# Mutating a minibinder against a glycosyltransferase 2-like domain

The binder covered an exposed strand near the N-terminus of its target, a glycosyltransferase 2-like domain-containing protein, along with a largely hydrophobic surface of neighbouring loops and helices. The first strand of the 67-residue minibinder paired with the target strand, and its two helices lay across the adjoining surface.

Target sequence: MIYYITPYLTGNIGKAINKAIAVLPDDSWVCLRDTDTMFLLPDQPSMLEELVMSNPPFDVIGATCNRLGSGYQLFSNQINDDPDILNHIEYAKIAREYHKVSVEEVPFGTPLAGFFLLFRKSLWNEIPFEEKSIQFDLIFSRTLHEKGKRLGLMRGMYLFHIYRLGQINPQRSIHHLLHCHDHSKTI

Starting binder: MVVVVSIVKKGGKVKIETKEVPVEDAAAEEARNFLRYQLKNEEEAKRRKEFIKKLFEEYMKEYKKQQ

This is the structural model for those sequences.
């Protein structure tokens, strides 16, 4: 069974996430998402069911999105700040059709961003989240690679991610049209 | 069936709330949670609230077409 965990908190959230995971059944899958993300298609959770049923040879699986501080997990290696959700829904349909549930290996030294992390509770038992740093997702990815774990990227899983909405440039953003503060980044 | 887990702060305390939903409804449940959270920050985000409301309305219209 997949448990979809979202921490609707600000500040250091690692402790709260660890408490939520600790009480899950031992054979659970965790889909951890940031508060500023949305699934774009009704069947994206069904795609995750199909993936986990295949028993994938990856310890942690990430997703793609429209806005992020690095290009690796962007749909076309480019930030897409289109304010029209229908355009993002179309990109999600394209990603689903082209990639389906396939997972590519993430190169050693490349982190998975913490807006979406899919993993077995058994991995978390070995490598719980850091509780003292707001950079717990970066620390998690680094620890995973140092321990020889396999990180995967599900390119067919394209999410909407607000990510610093209303701020110029997480790296190359042009957000003068939105003028919003990204509250999920203060977590 | 899947389980949606929301970690929230109520009355200054961290609470873990769970809801079991059919897998086909999980994206809509998460979208409602997204909307509720994004609307709570009234002072900083008036323009963002209008954007988020419009986004959610368009999302749900499209969601219903795909079911």
């Amino acid at each position: 069974m997949i448990y979809y965990i979202t921490p609707y908190l600000t500040g250091n959230i690692g402790k709260a996430i660890n408490k939520a995971i600790a009480v899950l059944p031992d054979d659970s899958w965790v889909c951890l998402r940031d508060t500023d993300t949305m699934f774009l298609l009704p069947d994206q959770p069904s795609m995750l069911e199909e993936l986990v049923m295949s028993n994938p040879p990856f310890d942690v699986i990430g997703a793609t999105c429209n806005r992020l501080g690095s290009g690796y997990q962007l749909f076309s290696n480019q930030i897409n700040d289109d304010p029209d959700i229908l355009n993002h829904i179309e990109y999600a349909k394209i990603a689903r059709e082209y990639h389906k549930v396939s997972v590519e290996e993430v190169p050693f030294g490349t982190p998975l961003a913490g807006f979406f992390l899919l993993f077995r509770k058994s991995l978390w038992n070995e490598i719980p989240f850091e509780e003292k740093s707001i950079q717990f997702d970066l620390i998690f990815s680094r620890t995973l690679h140092e321990k020889g774990k396999r990180l995967g990227l599900m390119r067919g899983m394209y999410l909407f991610h607000i990510y610093r909405l209303g701020q110029i440039n997480p790296q190359r953003s042009i957000h003068h049209l939105l003028h919003c503060h990204d509250h999920s980044k203060t977590i | 069936m899947v389980v949606v887990v929301s970690i929230v702060k109520k009355g200054g305390k961290v609470k873990i709330e769970t809801k079991e939903v059919p897998v086909e409804d999980a994206a809509a449940e998460e979208a409602r949670n997204f909307l509720r959270y994004q609307l709570k920050n009234e002072e900083e985000a008036k323009r963002r609230k209008e954007f988020i409301k419009k986004l959610f309305e368009e999302y749900m219209k499209e969601y219903k077409k795909q079911q």

Nothing here was measured: the structures were predicted, and every outcome was inferred from them. Each step mutated the incumbent, the best binder up to that point.

## Step 1: V8L/N41D

Binder V8, on the first strand, rested against target Y8, while binder loop residue N41 had no steady partner. The mutant scored about level with the starting design, which stayed the incumbent. The leucine met the same tyrosine and the aspartate found no lasting contact, so the interface seemed little changed.

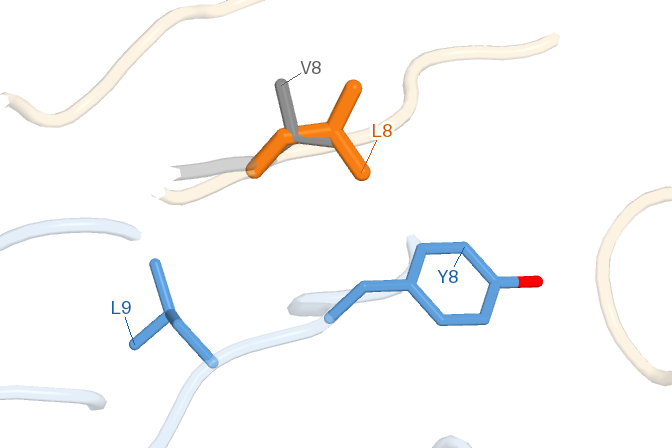
V8L beside target Y8 and L9, with the old side chain in gray, the new one in orange and target residues in blue. These views use one predicted model apiece and draw its polar contacts as dashes; some don't hold up in repeat predictions, and the text doesn't count them.

## Step 2: Q38W/R48N

On the binder's first helix, Q38 hydrogen-bonded to the backbone of target T35; on its second, R48 grazed target L165. This pair gave a better predicted binder and became the incumbent. The tryptophan packed against target T35, and the asparagine had no steady contact. Burying a large ring or removing a positive charge might have helped, but the step did not separate the two.

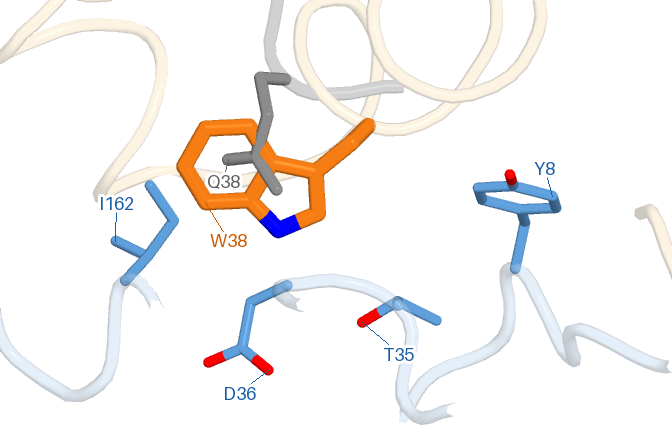
Q38W among target Y8, T35, D36 and I162.

## Step 3: E30L/E62R

Binder E30, in the first helix, made a salt bridge with target R33 and a hydrogen bond to target T6. Binder E62, in the second, paired with target K93. The outcome was essentially a tie, and the incumbent stayed. The leucine lay against target Y4, R33 and F39, while the arginine reached target P42 but put positive charge near target K93. Hydrophobic packing may have offset the lost salt bridges.

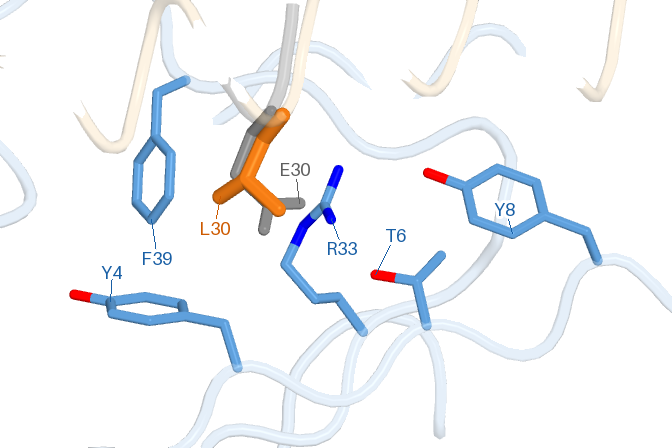
E30L with target Y4, T6, R33 and F39.

## Step 4: V2A/Y63R

Near the binder's two ends, V2 touched target Y4 and Y63 touched target P42. Scoring neither above nor below the incumbent, the mutant was set aside. Both replacements kept those partners, suggesting that neither contact depended closely on side-chain shape.

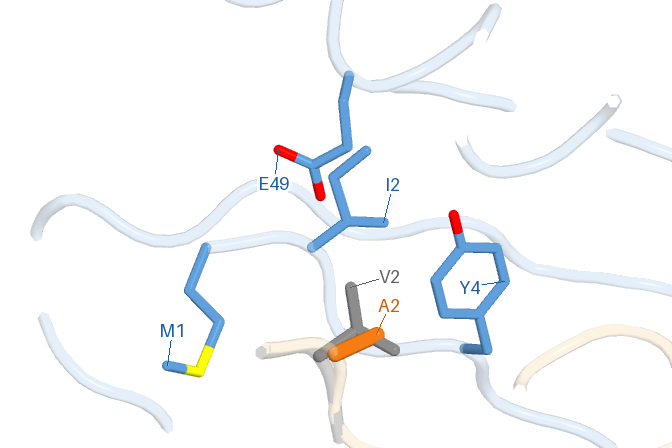
V2A near target M1, I2, Y4 and E49.

## Step 5: V2L/I7F

Both mutations fell on the pairing strand. Binder V2 touched target Y4. Binder I7 sat among target I5, P7, L9, A16, I17 and A20, with backbone hydrogen bonds to target T6 and Y8. The mutant was a far poorer predicted binder and was dropped.

The phenylalanine stayed in the pocket but lost target I17 and its backbone bonds, and binder V5 lost its bond to target T6. The ring probably was too bulky and pried the strands apart, although a contribution from V2L could not be excluded.

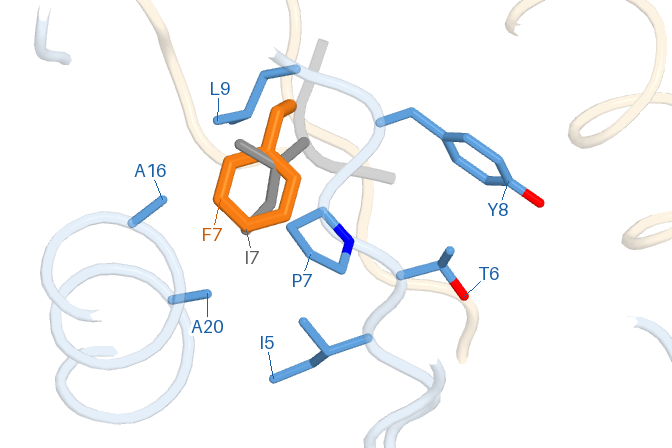
I7F amid target I5, P7, L9, A16 and A20.

## Step 6: E30T/E44I

Binder E30 bonded to target T6 and R33, and binder E44, early in the second helix, brushed target Y163. Predicted binding hardly moved, leaving the incumbent in place. The threonine touched target R33 without a salt bridge, and the isoleucine reached target H181. Again the charge pair looked replaceable.

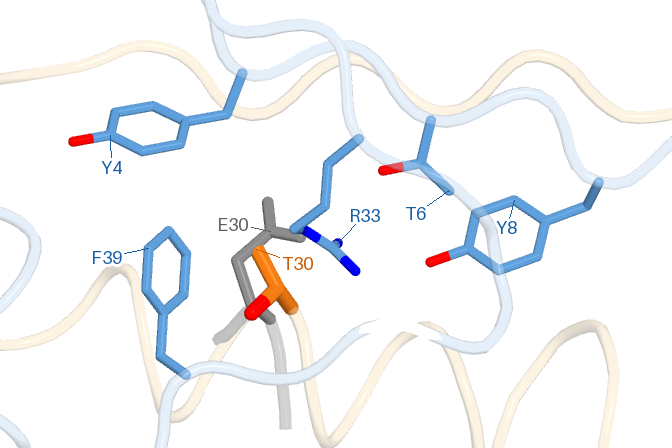
E30T beside target T6, R33 and F39.

## Step 7: E20A/E58R

Binder E20, on the second strand, only skimmed target M1, while binder E58, on the second helix, leaned on target L86. The variant roughly matched the incumbent and was not kept. The alanine had no stable partner, and the arginine formed a salt bridge with target D84. Such pairs often add little where water competes for the charges, which may have applied here.

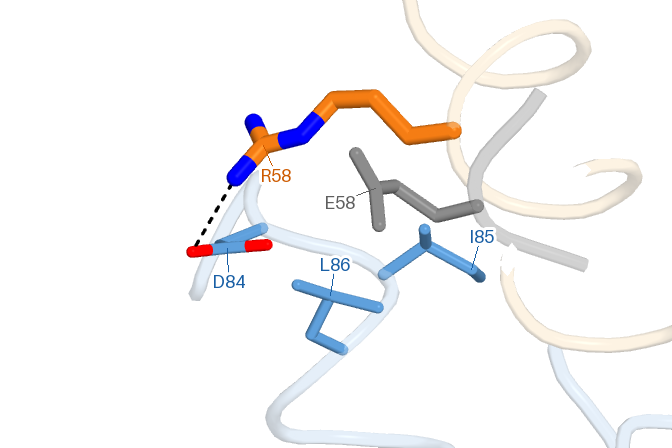
E58R next to target D84, I85 and L86.

## Step 8: F51Y/K54A

In the binder's second helix, F51 contacted target F160 and L165, and K54 lightly touched target I85. No clear difference emerged, so the incumbent held. The tyrosine packed against target P83 and L165 and hydrogen-bonded to the proline's backbone. That bond may simply have made up for losing target F160.

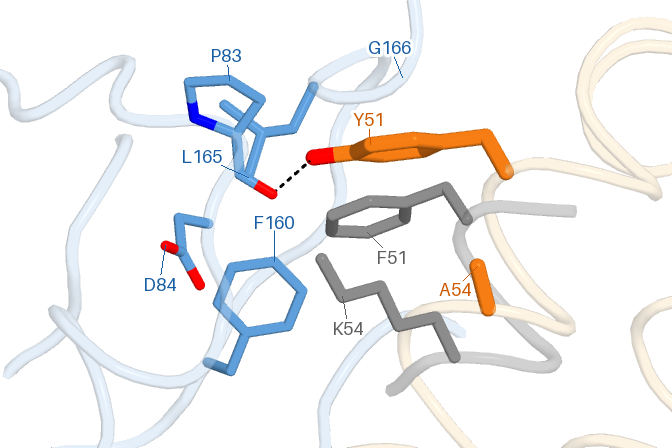
F51Y/K54A with target P83, D84, F160 and L165.

## Step 9: E30Q/F51N

These mutations removed the charge that binder E30 offered target R33 and the ring that binder F51 laid on target F160 and L165. The design scored on a par with the incumbent and went no further. The glutamine hydrogen-bonded to target R33, and the asparagine to the backbone of target P83 and I85. Neutral polar contacts apparently stood in for what was lost.

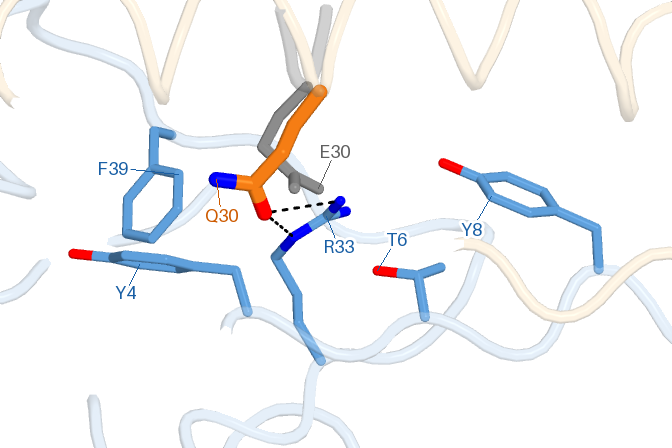
E30Q facing target Y4, R33 and F39.

## Step 10: E58V/Y63V

Along the second helix, binder E58 met target L86 and binder Y63 met target P42. With valine at both sites, the design was no better or poorer a predicted binder, and the incumbent remained. Binder V58 touched target I85 and L86, and binder V63 still reached the proline. Small hydrophobic side chains seemed sufficient here, without offering an advantage.

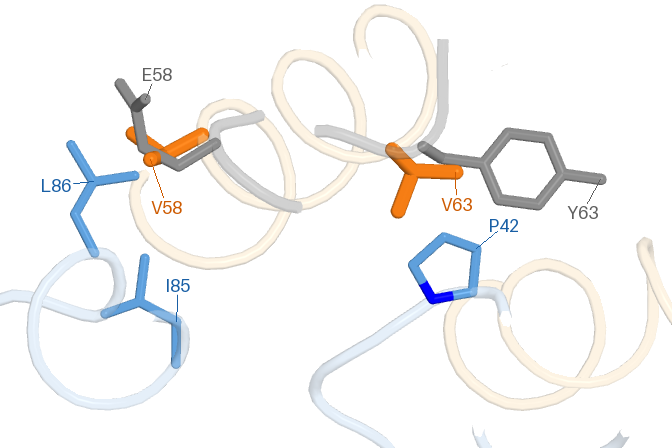
E58V/Y63V alongside target P42, I85 and L86.

## Step 11: F51L/E58Q

Binder F51 lay against target F160 and L165, and binder E58 against target L86. The result was about even, and neither mutation was retained. The leucine contacted target I85 and L165, and the glutamine target L86 and I89. Binder W38 also spread onto target Y8, L9 and T10, so the contacts did not explain the lack of gain.

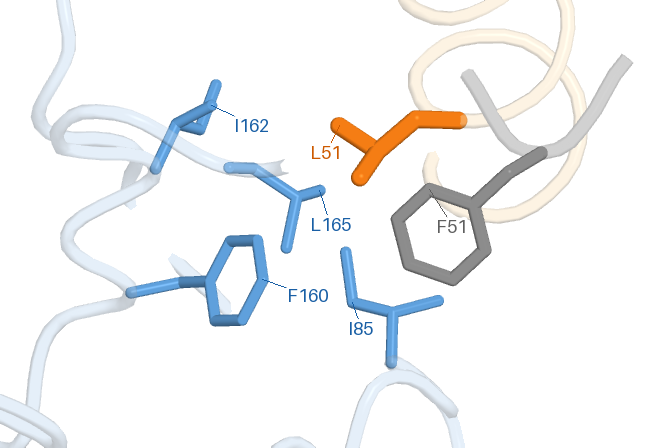
F51L near target I85, F160, I162 and L165, with the old binder superimposed on the new pose.

## Step 12: E30M/Q66M

Binder E30 held its polar links to target T6 and R33, while binder Q66, at the end of the second helix, scarcely reached target D43 and R96. The double mutant scored above the incumbent and replaced it.

Binder M30 packed against target Y4, R33 and F39, and binder M66 settled onto target L41, P42 and I89. Flexible, nonpolar methionine plausibly suited both patches. Leucine and glutamine at position 30 had reached the same partners without a gain, hinting at a role for M66, but both had come with other mutations.

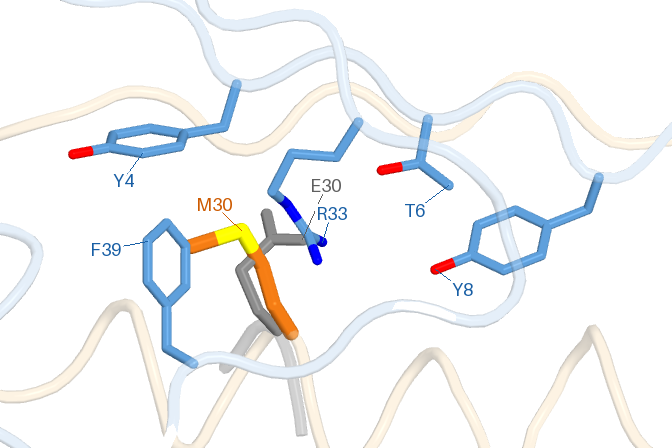
E30M among target Y4, T6, R33 and F39.

## Step 13: W38Q/E42D

By now binder W38 touched target Y8, T35, D36 and I162, and binder loop residue E42 grazed target T10. Restoring the glutamine while shortening the acid produced a better predicted binder, which was carried forward.

Binder Q38 hydrogen-bonded to target T35 and Y163, and binder D42 also bonded to that tyrosine. These target loops may have favored well-placed polar groups over bulk. The result also cast doubt on tryptophan as the source of the gain in step 2.

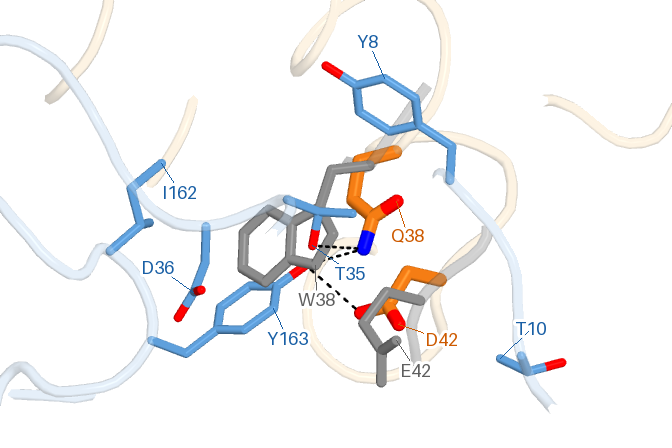
W38Q/E42D with target T10, T35, D36 and Y163.

## Step 14: V3I/A45Y

Binder V3 paired through its backbone with target I2 and Y4 and touched target M1 and Y3. Binder A45, in the second helix, just reached target Y163. The mutant scored about the same as the incumbent and was not adopted. The isoleucine preserved the strand contacts, and the tyrosine lay on target Y163 and I174. Binder F51 traded target L165 for target L177 and L178, so the packing may have shifted more than it improved.

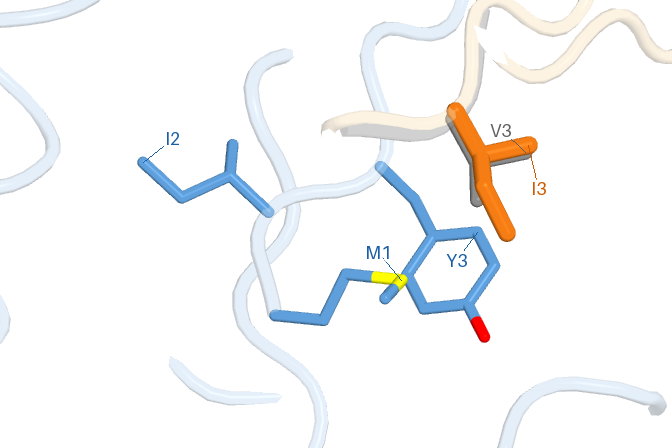
V3I against target M1, I2 and Y3.

## Step 15: M30E/M66Q

Both methionines reverted: binder M30, which had covered target Y4, R33 and F39, and binder M66, which had covered target L41, P42 and I89. The revertant scored below the incumbent, so the methionines stayed. The glutamate regained its salt bridge with target R33 but lost target F39, and the glutamine kept only target P42. Binder Y59 also lost its hydrogen bond to the target F39 backbone. The restored charge pair apparently could not repay these losses.

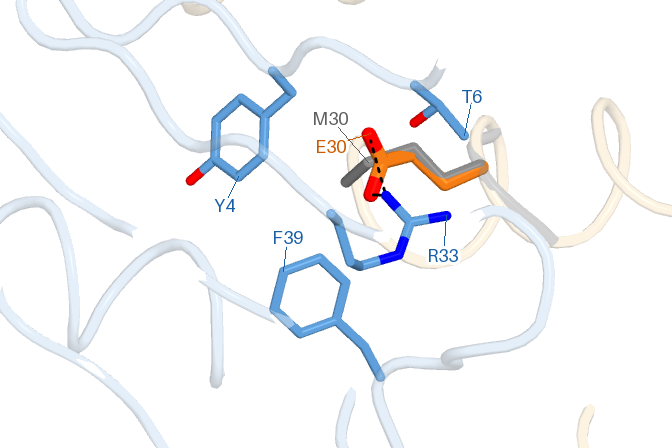
M30E beside target Y4, T6, R33 and F39.

## Step 16: V23Q/M30D

In the first helix, binder V23 rested on target P45, and binder M30 on target Y4, R33 and F39. Predicted binding was practically unchanged, as was the choice of incumbent. The glutamine added target S46 and E49. The aspartate formed a salt bridge with target R33 while touching target F39 and hydrogen-bonding to its backbone. Holding that phenylalanine might have distinguished it from glutamate, though V23Q could also have compensated.

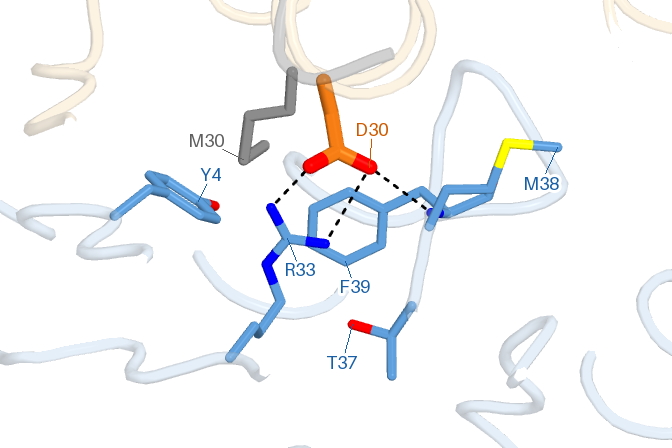
M30D near target R33, T37, M38 and F39.

## Step 17: K9E/M66Q

Binder K9, on the first strand, brushed target Y8 and L9, while binder M66 sat against target L41, P42 and I89. The pair drew roughly level with the incumbent without displacing it. The glutamate stayed peripheral, the glutamine retained only target P42, and binder D42 gained a salt bridge with target R172. M66 thus seemed dispensable with M30 present, unless K9E or the shifted contacts masked its loss.

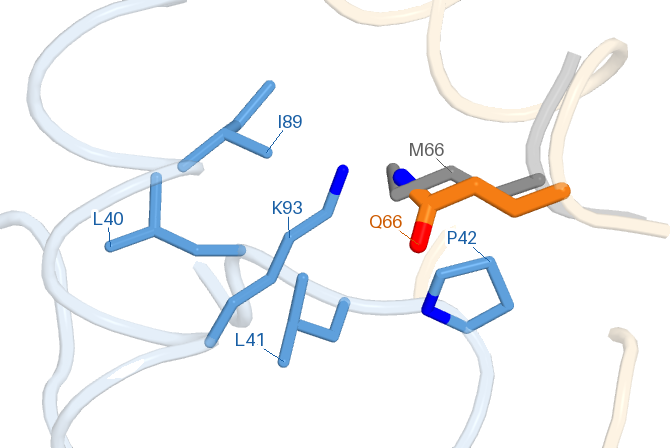
M66Q with target L41, P42, I89 and K93.

## Step 18: K9T/N33G

Binder K9 made glancing contact with target Y8 and L9, and binder N33, in the first helix, leaned on that same tyrosine. The mutant was a comparable predicted binder, and the incumbent stood. Both new residues only skimmed the target. Binder F34 gained a backbone hydrogen bond to target Y8, perhaps balancing the lost side chain.

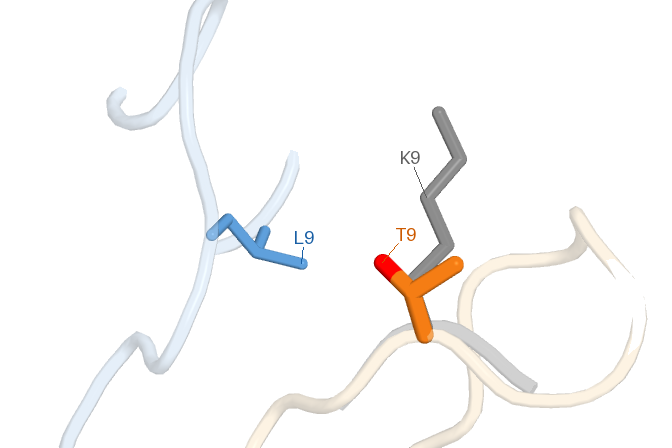
K9T next to target L9.

## The final design

The best design came from step 13 and carried E30M/E42D/R48N/Q66M relative to the start. It was a far better predicted binder than the starting design, and its interface was modelled with confidence.

Final binder: MVVVVSIVKKGGKVKIETKEVPVEDAAAEMARNFLRYQLKNDEEAKRNKEFIKKLFEEYMKEYKKMQ

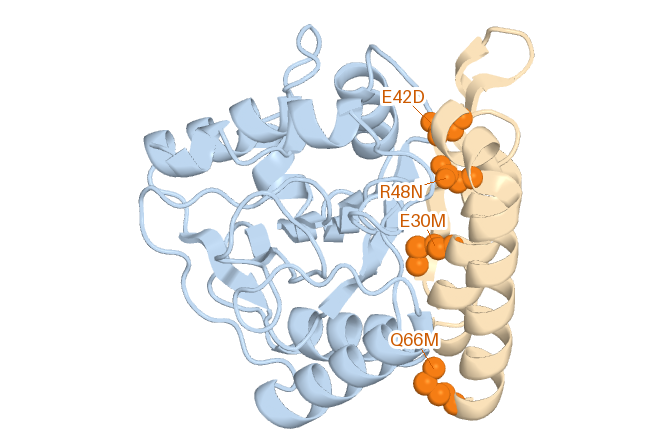
The final complex, with the target in pale blue, the binder in pale orange and side chains that differ from the start as orange spheres.

## What the predictions favored

The modelled interface rested on backbone pairing of binder V3, V5 and I7 with the target's N-terminal segment, with I7 filling the pocket beside target A16, I17 and A20. Binder F34, L55 and Y59 supplied hydrophobic contacts from the helices, though none was mutated.

The predictions favored methionines together at binder positions 30 and 66, facing target Y4, R33 and F39 and target L41, P42 and I89 respectively, although each could be replaced in one double mutant without clear loss. They also favored the polar binder pair Q38 and D42 near target T35 and Y163. Binder N48 was retained without an evident contact to explain it. Every gain came from paired mutations, so none belonged securely to one residue.

Binder positions 9, 51, 58 and 63 tolerated varied chemistry, and extra contacts or salt bridges did not reliably improve predicted binding. The changes to avoid were reverting both methionines and, above all, adding bulk that disturbed the strand pairing, most likely an aromatic ring at binder position 7.